# Reading a nanobody interface with a Flavobacterium sigma factor sensor

The target is a Flavobacterium sensor of an ECF-type sigma factor, possibly just one domain of it. The site is a helical surface between its Arg22 and Asn54.

Target: MKKLLLTLLICASSISFAQEGREGGRIDAMRIAFITERLELTPAEAEKFWPVYNAYRSREKEIRKSKYMTVRGINNANLTEKEAATALAEIEKGETDLHENRRGFISKLKQIIPALKILKLKKAEDDFNRQLLKRYRNNKD

Starting nanobody: QVQLVESGGGLVQAGGSLRLSCAASGFTLELYIVYWYRQAPGKEREWVAAIIVILDKIEYADSVKGRFTISRDNAKNTVYLQMNSLKPEDTAVYYCYVVGAGSYWGQGTQVTVSA

Predicted starting complex, target first:
Amino acid sequence: MKKLLLTLLICASSISFAQEGREGGRIDAMRIAFITERLELTPAEAEKFWPVYNAYRSREKEIRKSKYMTVRGINNANLTEKEAATALAEIEKGETDLHENRRGFISKLKQIIPALKILKLKKAEDDFNRQLLKRYRNNKD
Amino acid sequence: QVQLVESGGGLVQAGGSLRLSCAASGFTLELYIVYWYRQAPGKEREWVAAIIVILDKIEYADSVKGRFTISRDNAKNTVYLQMNSLKPEDTAVYYCYVVGAGSYWGQGTQVTVSA
Repeated sequence: MKKLLLTLLICASSISFAQEGREGGRIDAMRIAFITERLELTPAEAEKFWPVYNAYRSREKEIRKSKYMTVRGINNANLTEKEAATALAEIEKGETDLHENRRGFISKLKQIIPALKILKLKKAEDDFNRQLLKRYRNNKD
Repeated sequence: QVQLVESGGGLVQAGGSLRLSCAASGFTLELYIVYWYRQAPGKEREWVAAIIVILDKIEYADSVKGRFTISRDNAKNTVYLQMNSLKPEDTAVYYCYVVGAGSYWGQGTQVTVSA
């Protein structure tokens, strides 16, 4: 398992994002494989898990894009106090939306996989992102 | 226009062999986990085999180990299930199910094994 996880991350780094294809490319494929292996999802669990996880990730990406556009607009404008207050409310709503999206996702997962695997999911996601970020920074150095 | 199509089913005598194909269009199958399932009349769907394509990692259900072999051809965007030493209990509709950026079921291919 450790050897396969390391091989996945090394392969992703070796292939590089310049080879990304349609649908988010090899990074998404590596994340899916990493999570499946780390959680030890049975085929029955994987069948129910992945549609729910993919929907959660799609919604998360929409919310983060909206927040980014709000922040970018602030940096490019001279705002009145009213406009600044509105932008701040939009950013705060974005944080609330991210939290609620994750909470709803976890609630659905409780019906699909054991709580222990749900706990492993949070760590698996963090571990994948950390290792991916570490590979990019090492390549820049 | 995503499609996932199984083929290669048919009628075969016990002890015979069939090769099923799971061909994808509209997405790159190498970036997916491919599961083979089967469902016999009046029974629940049963997992048969799986491949994490990018890792080339393959697993089989105990009921088919040593008789079934999964393989892939990335150039044809296809995964295969070679079924040897077929038994009447292998009679079912066989489906592929894929997981990646999306998740998709094929429509299935009938396998019938006569005594």

Nothing here has been made or tested; structures and binding effects are all computed. Nanobody numbering is sequential, and each round is compared with the reference, the best design so far.

## Round 1: E30D

Is E30D bad news for binding?

Prediction: Yes, binding suffers, and the start remains the reference. In CDR1, Glu30 forms a salt bridge with target Arg26. Aspartate keeps the charge with less reach, but no reliable pose emerges to explain the loss.

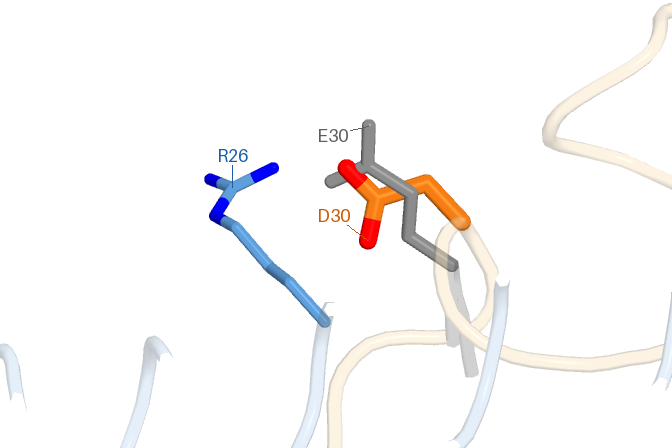
E30D beside target Arg26, with the old side chain gray, the new one orange and target residues blue. In every panel, a dashed line is a polar contact in that particular model; a bond that most other predictions lack is treated as absent in the text.

## Round 2: I33V/L55Y/G102S/S103Q

Does I33V/L55Y/G102S/S103Q improve on the reference?

Prediction: Yes, and it becomes the reference. The pose shifts. CDR2 position 55 leaves target Leu8, and its new ring lies against Ala33, Phe34 and Glu37. Val33 keeps target Ile32 and trades Thr36 for Ala33. In CDR3, Gln103 settles against target Pro51, while Ser102 only grazes the surface. The added packing may help, but no replacement can be credited alone.

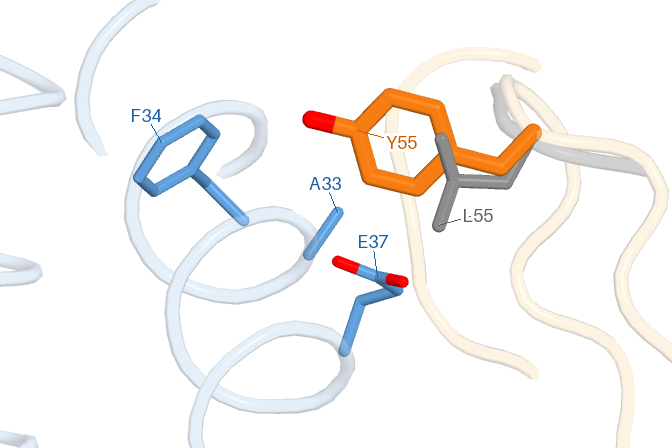
L55Y with target Ala33, Phe34 and Glu37, the old binder overlaid on the new pose.

## Round 3: L29I/E30D/L31A/Y32G

How would binding shift with L29I/E30D/L31A/Y32G?

Prediction: It would probably strengthen, and all four are carried forward. Binder position 32 gives up its hydrogen bonds to target Glu20, and Gly32 bonds backbone to backbone with Ala29. Ala31 moves from target Arg26 to Ala29, Asp30 restores the salt bridge to Arg26, and Ile29 makes no lasting contact. Binder Tyr35 also gains a hydrogen bond to target Trp50.

Smaller side chains may let CDR1 sit closer. E30D, unfavorable alone earlier, is tolerated in this setting.

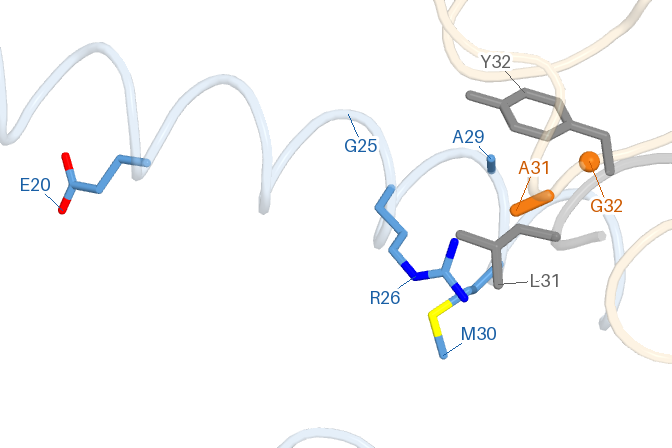
Y32G and L31A near target Glu20, Arg26 and Ala29.

## Round 4: I58T

Is I58T bad news for binding?

Prediction: No, binding rises, giving a new reference. Neither residue at this CDR2 position steadily touches the target. Binder Asp30 trades its salt bridge for packing against target Gly25 and Arg26, and binder Ala31 loosens from Ala29. These contacts do not clearly explain the gain.

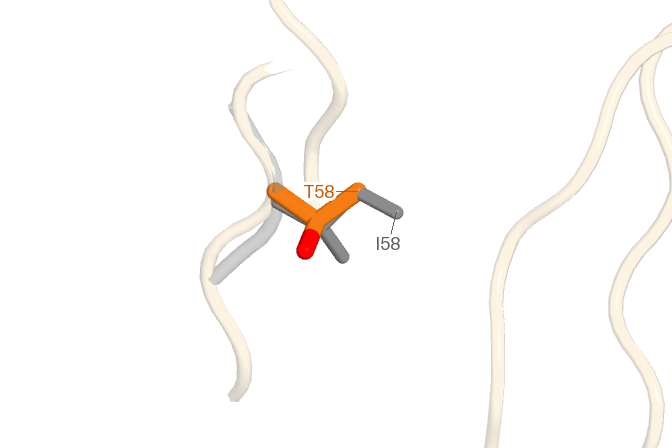
I58T, with no target residue close enough to draw.

## Round 5: A31F/Y35F/V99P/A101G

Is A31F/Y35F/V99P/A101G an improvement?

Prediction: No, a large step backward, without a trustworthy pose. Phe35 lacks the hydroxyl available for bonding to target Trp50. Proline constrains the backbone where Val99 meets target Ile32 and Trp50, Gly101 loses the methyl resting on target Asp28, and Phe31 adds bulk. Any could contribute.

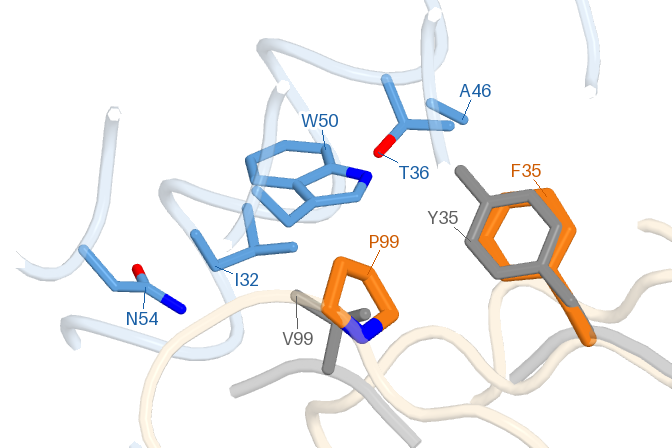
Y35F and V99P on the reference pose, near target Ile32, Ala46 and Trp50.

## Round 6: Y35D/I54M/G100R/S102Q

What would Y35D/I54M/G100R/S102Q do to binding?

Prediction: It would likely weaken greatly, and no dependable pose emerges. Asp35 puts a charge where a ring meets target Ala46. Arg100 may crowd the backbone hydrogen bond to target Asn54. The binder also changes its contact with target Met30 at position 54, so the cause stays open.

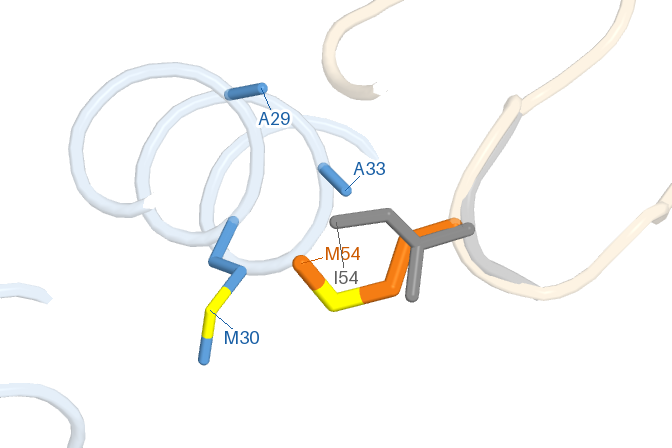
I54M on the reference pose, near target Ala29, Met30 and Ala33.

## Round 7: D30V/Y55W/V99M/Q103M

Is D30V/Y55W/V99M/Q103M bad news?

Prediction: Yes, binding suffers badly, and the pose is uncertain. Val30 removes a charge beside target Arg26, and Met103 cannot reproduce glutamine's hydrogen bond to target Asn54. Trp55 and Met99 may be too large for the surfaces their predecessors cover.

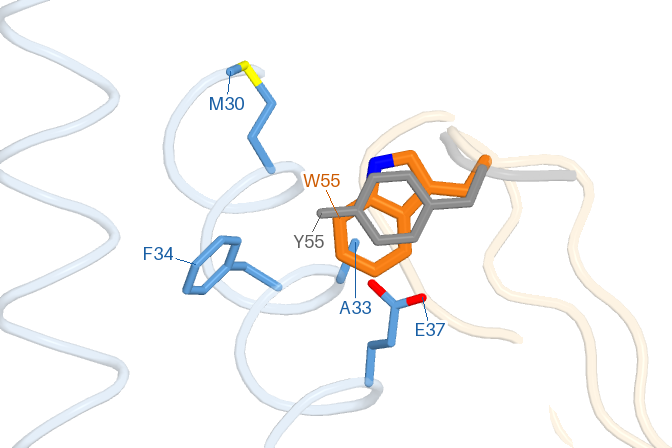
Y55W on the reference pose, near target Ala33, Phe34 and Glu37.

## Round 8: Y35L/I52Q/Y55M/Y97N

Does Y35L/I52Q/Y55M/Y97N beat the reference?

Prediction: No, it falls far behind, with no convincing pose. The binder loses three interface tyrosines, including Tyr97, which bonds to the backbone of target Glu47. Polar glutamine also replaces the CDR2 isoleucine lying against target Ala33, Thr36 and Glu37, plausibly weakening that packing.

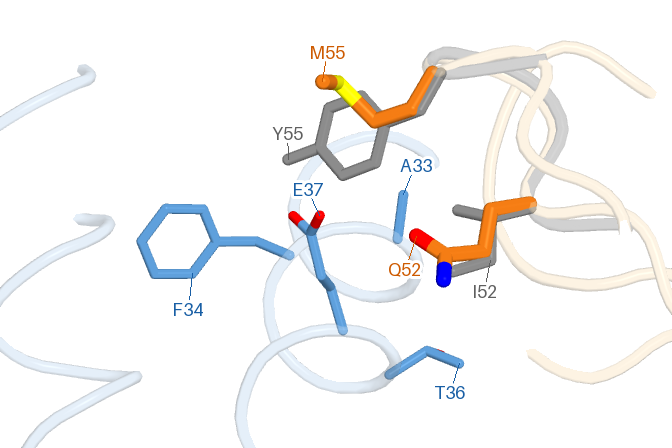
Y55M and I52Q on the reference pose, near target Ala33, Phe34, Thr36 and Glu37.

## Round 9: I54L

How would binding respond to I54L?

Prediction: It would likely weaken sharply. Leu54 keeps target Met30 and adds Ala33, but binder Asp30 loses Gly25 and Arg26. Moving the side chain's branch point may disturb neighboring CDR1. An extra contact need not mean a better fit.

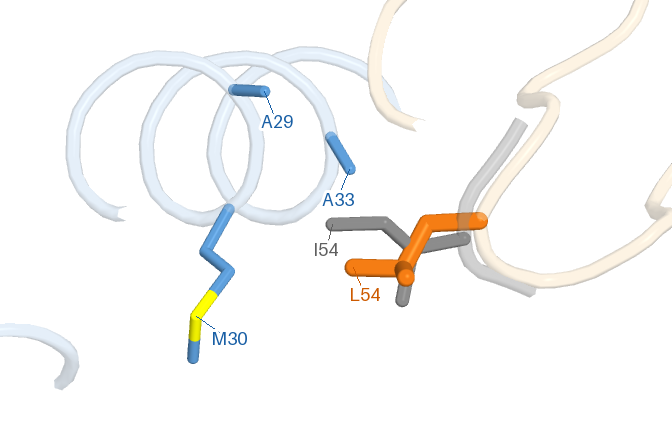
I54L with target Ala29, Met30 and Ala33.

## Round 10: G32F

Is G32F bad news for binding?

Prediction: Yes, very. Binder Gly32 skims target Ala29, Ile32 and Ala33, whereas phenylalanine finds no stable contact. Binder Asp30 again loses its packing, despite gains at Val33 and Tyr97. The loop may accommodate a ring poorly in this pose.

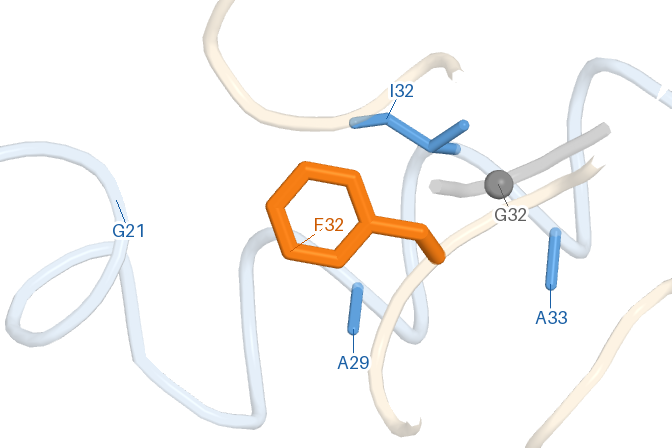
G32F near target Ala29, Ile32 and Ala33.

## Round 11: G32L/Y35L/Y97I/G100Y

Is G32L/Y35L/Y97I/G100Y a step forward?

Prediction: No, a long step back, with no reliable pose. Two binder glycines near the target gain bulk, while Leu35 and Ile97 lack side chains that can hydrogen-bond to target Trp50 and Glu47. Crowding and lost bonds are both plausible causes.

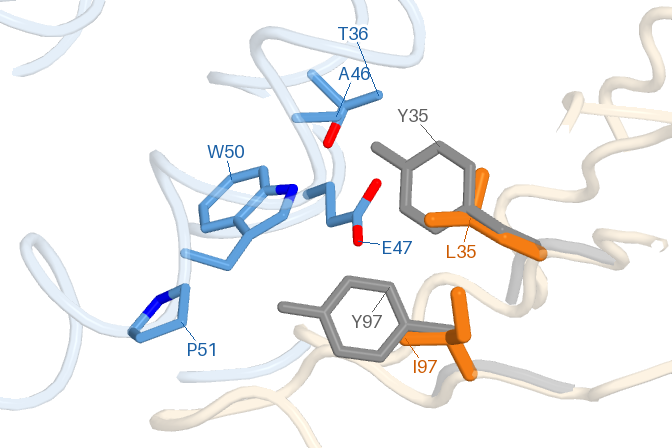
Y35L and Y97I on the reference pose, near target Ala46, Glu47 and Trp50.

## Round 12: Q103A

How would binding shift with Q103A?

Prediction: It would probably weaken greatly. Gln103 rests on target Pro51 and hydrogen-bonds to Asn54, which alanine only brushes. The hydrogen bonds from binder Tyr97 and Gly100 also vanish, as does Tyr55's contact with target Phe34. This single replacement suggests that glutamine steadies CDR3 as a whole.

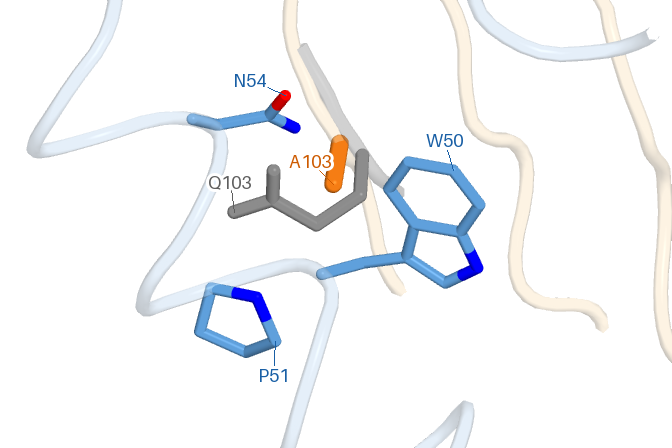
Q103A with target Trp50, Pro51 and Asn54.

## Round 13: Y35H/I54L/Y55L/G100S

Is Y35H/I54L/Y55L/G100S bad news?

Prediction: Yes, binding drops steeply. His35 loses target Ala46 and Trp50, and Leu55 keeps only Ala33 of tyrosine's three partners. Leu54 retains target Met30, and Ser100 keeps the backbone bond to Asn54. Binder Asp30 loses its packing, as with I54L alone, so that replacement may account for part of the drop.

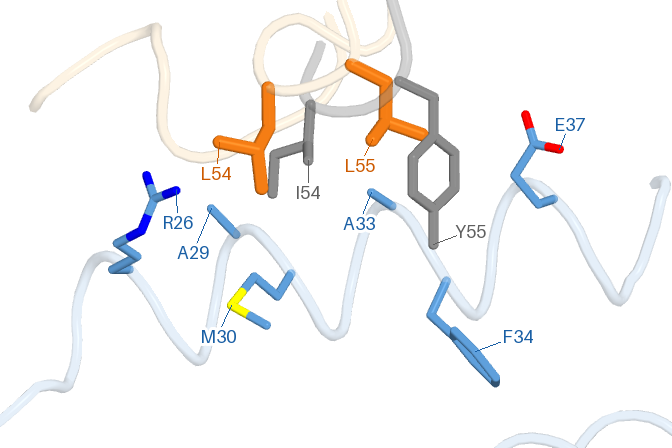
Y55L and I54L near target Met30, Ala33, Phe34 and Glu37.

## Round 14: D30Y/Y35N/Y55S/Y97N

Does D30Y/Y35N/Y55S/Y97N improve on the reference?

Prediction: No, it is far worse, and its placement is unresolved. Small polar residues at binder positions 35, 55 and 97 can hydrogen-bond but probably lack tyrosine's reach and surface. Tyr30 adds bulk beside target Gly25 and Arg26.

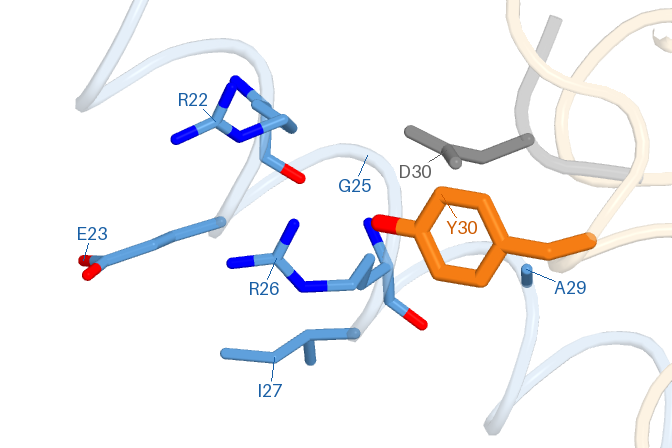
D30Y on the reference pose, near target Gly25, Arg26 and Ala29.

## Round 15: A31I

What would A31I do to binding?

Prediction: It would likely weaken it substantially. Ala31 just grazes target Ala29. Isoleucine presses against both Arg26 and Ala29, but binder Asp30 loses Gly25 and Arg26. The larger side chain may displace its neighbor.

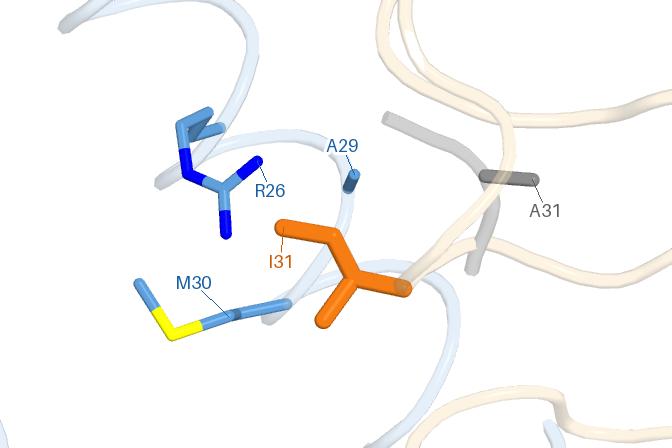
A31I near target Arg26, Ala29 and Met30, the old binder overlaid on the new pose.

## Round 16: V33M/K57W/A101Q/Q103V

Is V33M/K57W/A101Q/Q103V bad news?

Prediction: Yes, binding suffers heavily, and the nanobody docks differently. Position 33 leaves target Thr36 for Leu132, Leu133 and Tyr136. Position 57 trades its salt bridge with target Glu37 for packing against Asp126 and Asn129. Gln101 and Val103 contribute little contact. The new hydrophobic patch apparently cannot make up for the old site.

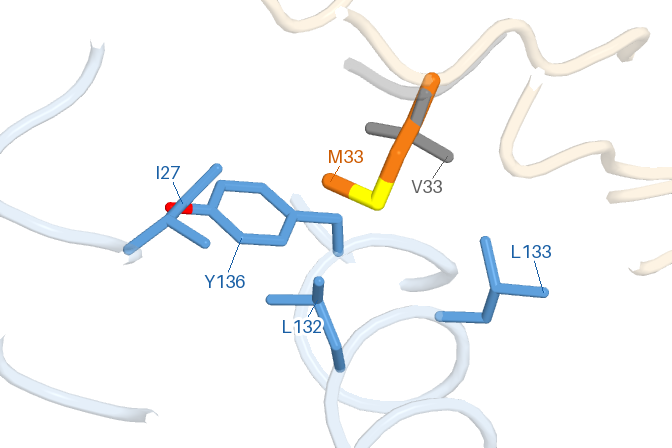
V33M near target Leu132, Leu133 and Tyr136, the old binder overlaid on the new pose.

## Round 17: I52N/Y97R/G100H/Q103T

Is I52N/Y97R/G100H/Q103T an improvement?

Prediction: No, a major setback, without a credible pose. Arg97 might seem suited to acidic target Glu47, but tyrosine's bond is to that residue's backbone. Thr103 may fall short of target Asn54, His100 adds bulk, and Asn52 removes hydrophobic surface. Their effects cannot be separated.

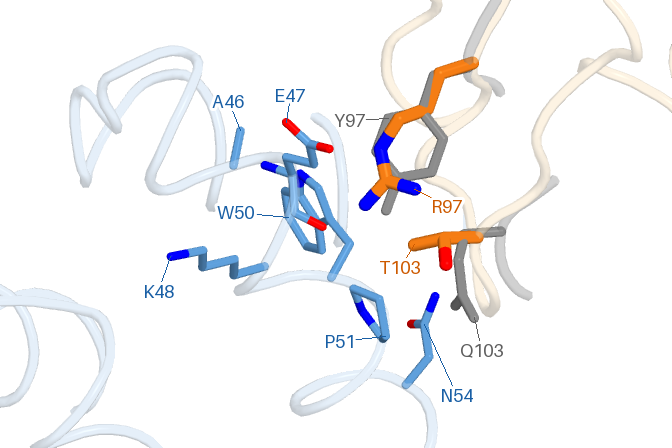
Y97R and Q103T on the reference pose, near target Glu47, Pro51 and Asn54.

## Round 18: Y35W

How would binding shift with Y35W?

Prediction: It would probably weaken greatly, and no reliable pose is found. Binder Tyr35 fits against target Ala46 while hydrogen-bonding to Trp50. Tryptophan is larger and places its polar group differently, so aromatic character alone seems insufficient.

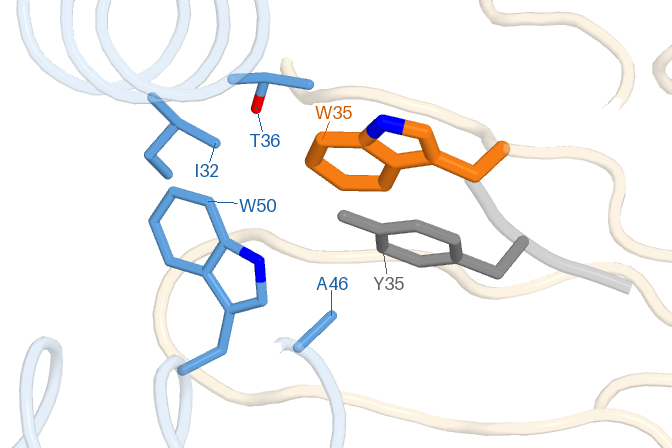
Y35W near target Ile32, Thr36, Ala46 and Trp50.

## What the target wants

The best design is the round 4 reference, carrying the replacements of rounds 2, 3 and 4. It is predicted to bind far better than the start, with a confidently modelled interface.

Final nanobody: QVQLVESGGGLVQAGGSLRLSCAASGFTIDAGVVYWYRQAPGKEREWVAAIIVIYDKTEYADSVKGRFTISRDNAKNTVYLQMNSLKPEDTAVYYCYVVGASQYWGQGTQVTVSA

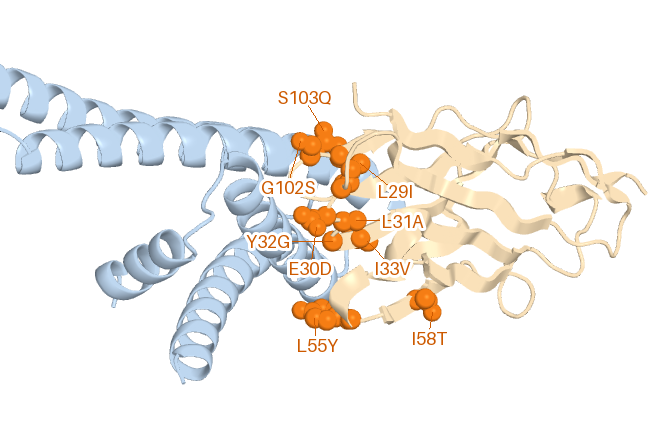
The final complex, target pale blue and binder pale orange, with side chains changed from the start as orange spheres.

In CDR1, the predictions favor small Ala31 and Gly32, Asp30 against target Gly25 and Arg26, and Tyr35 reaching target Ala46 and Trp50. In CDR2, they favor branched Ile54 on target Met30, Ile52 and Tyr55 covering the patch around target Ala33, and positive Lys57 paired with Glu37.

In CDR3, they favor Gln103 spanning target Pro51 and Asn54, Val99 against target Ile32 and Trp50, and hydrogen bonds from Tyr97 and Gly100 to target Glu47 and Asn54. Framework Tyr37, Arg45, Trp47 and Trp105, never varied, hold target Pro43 and Glu47.

Single replacements give the clearest warnings: avoid bulk at binder positions 31 and 32, tryptophan at 35, leucine at 54 and alanine at 103. The other preferences are less certain, resting on grouped replacements or modelled contacts alone.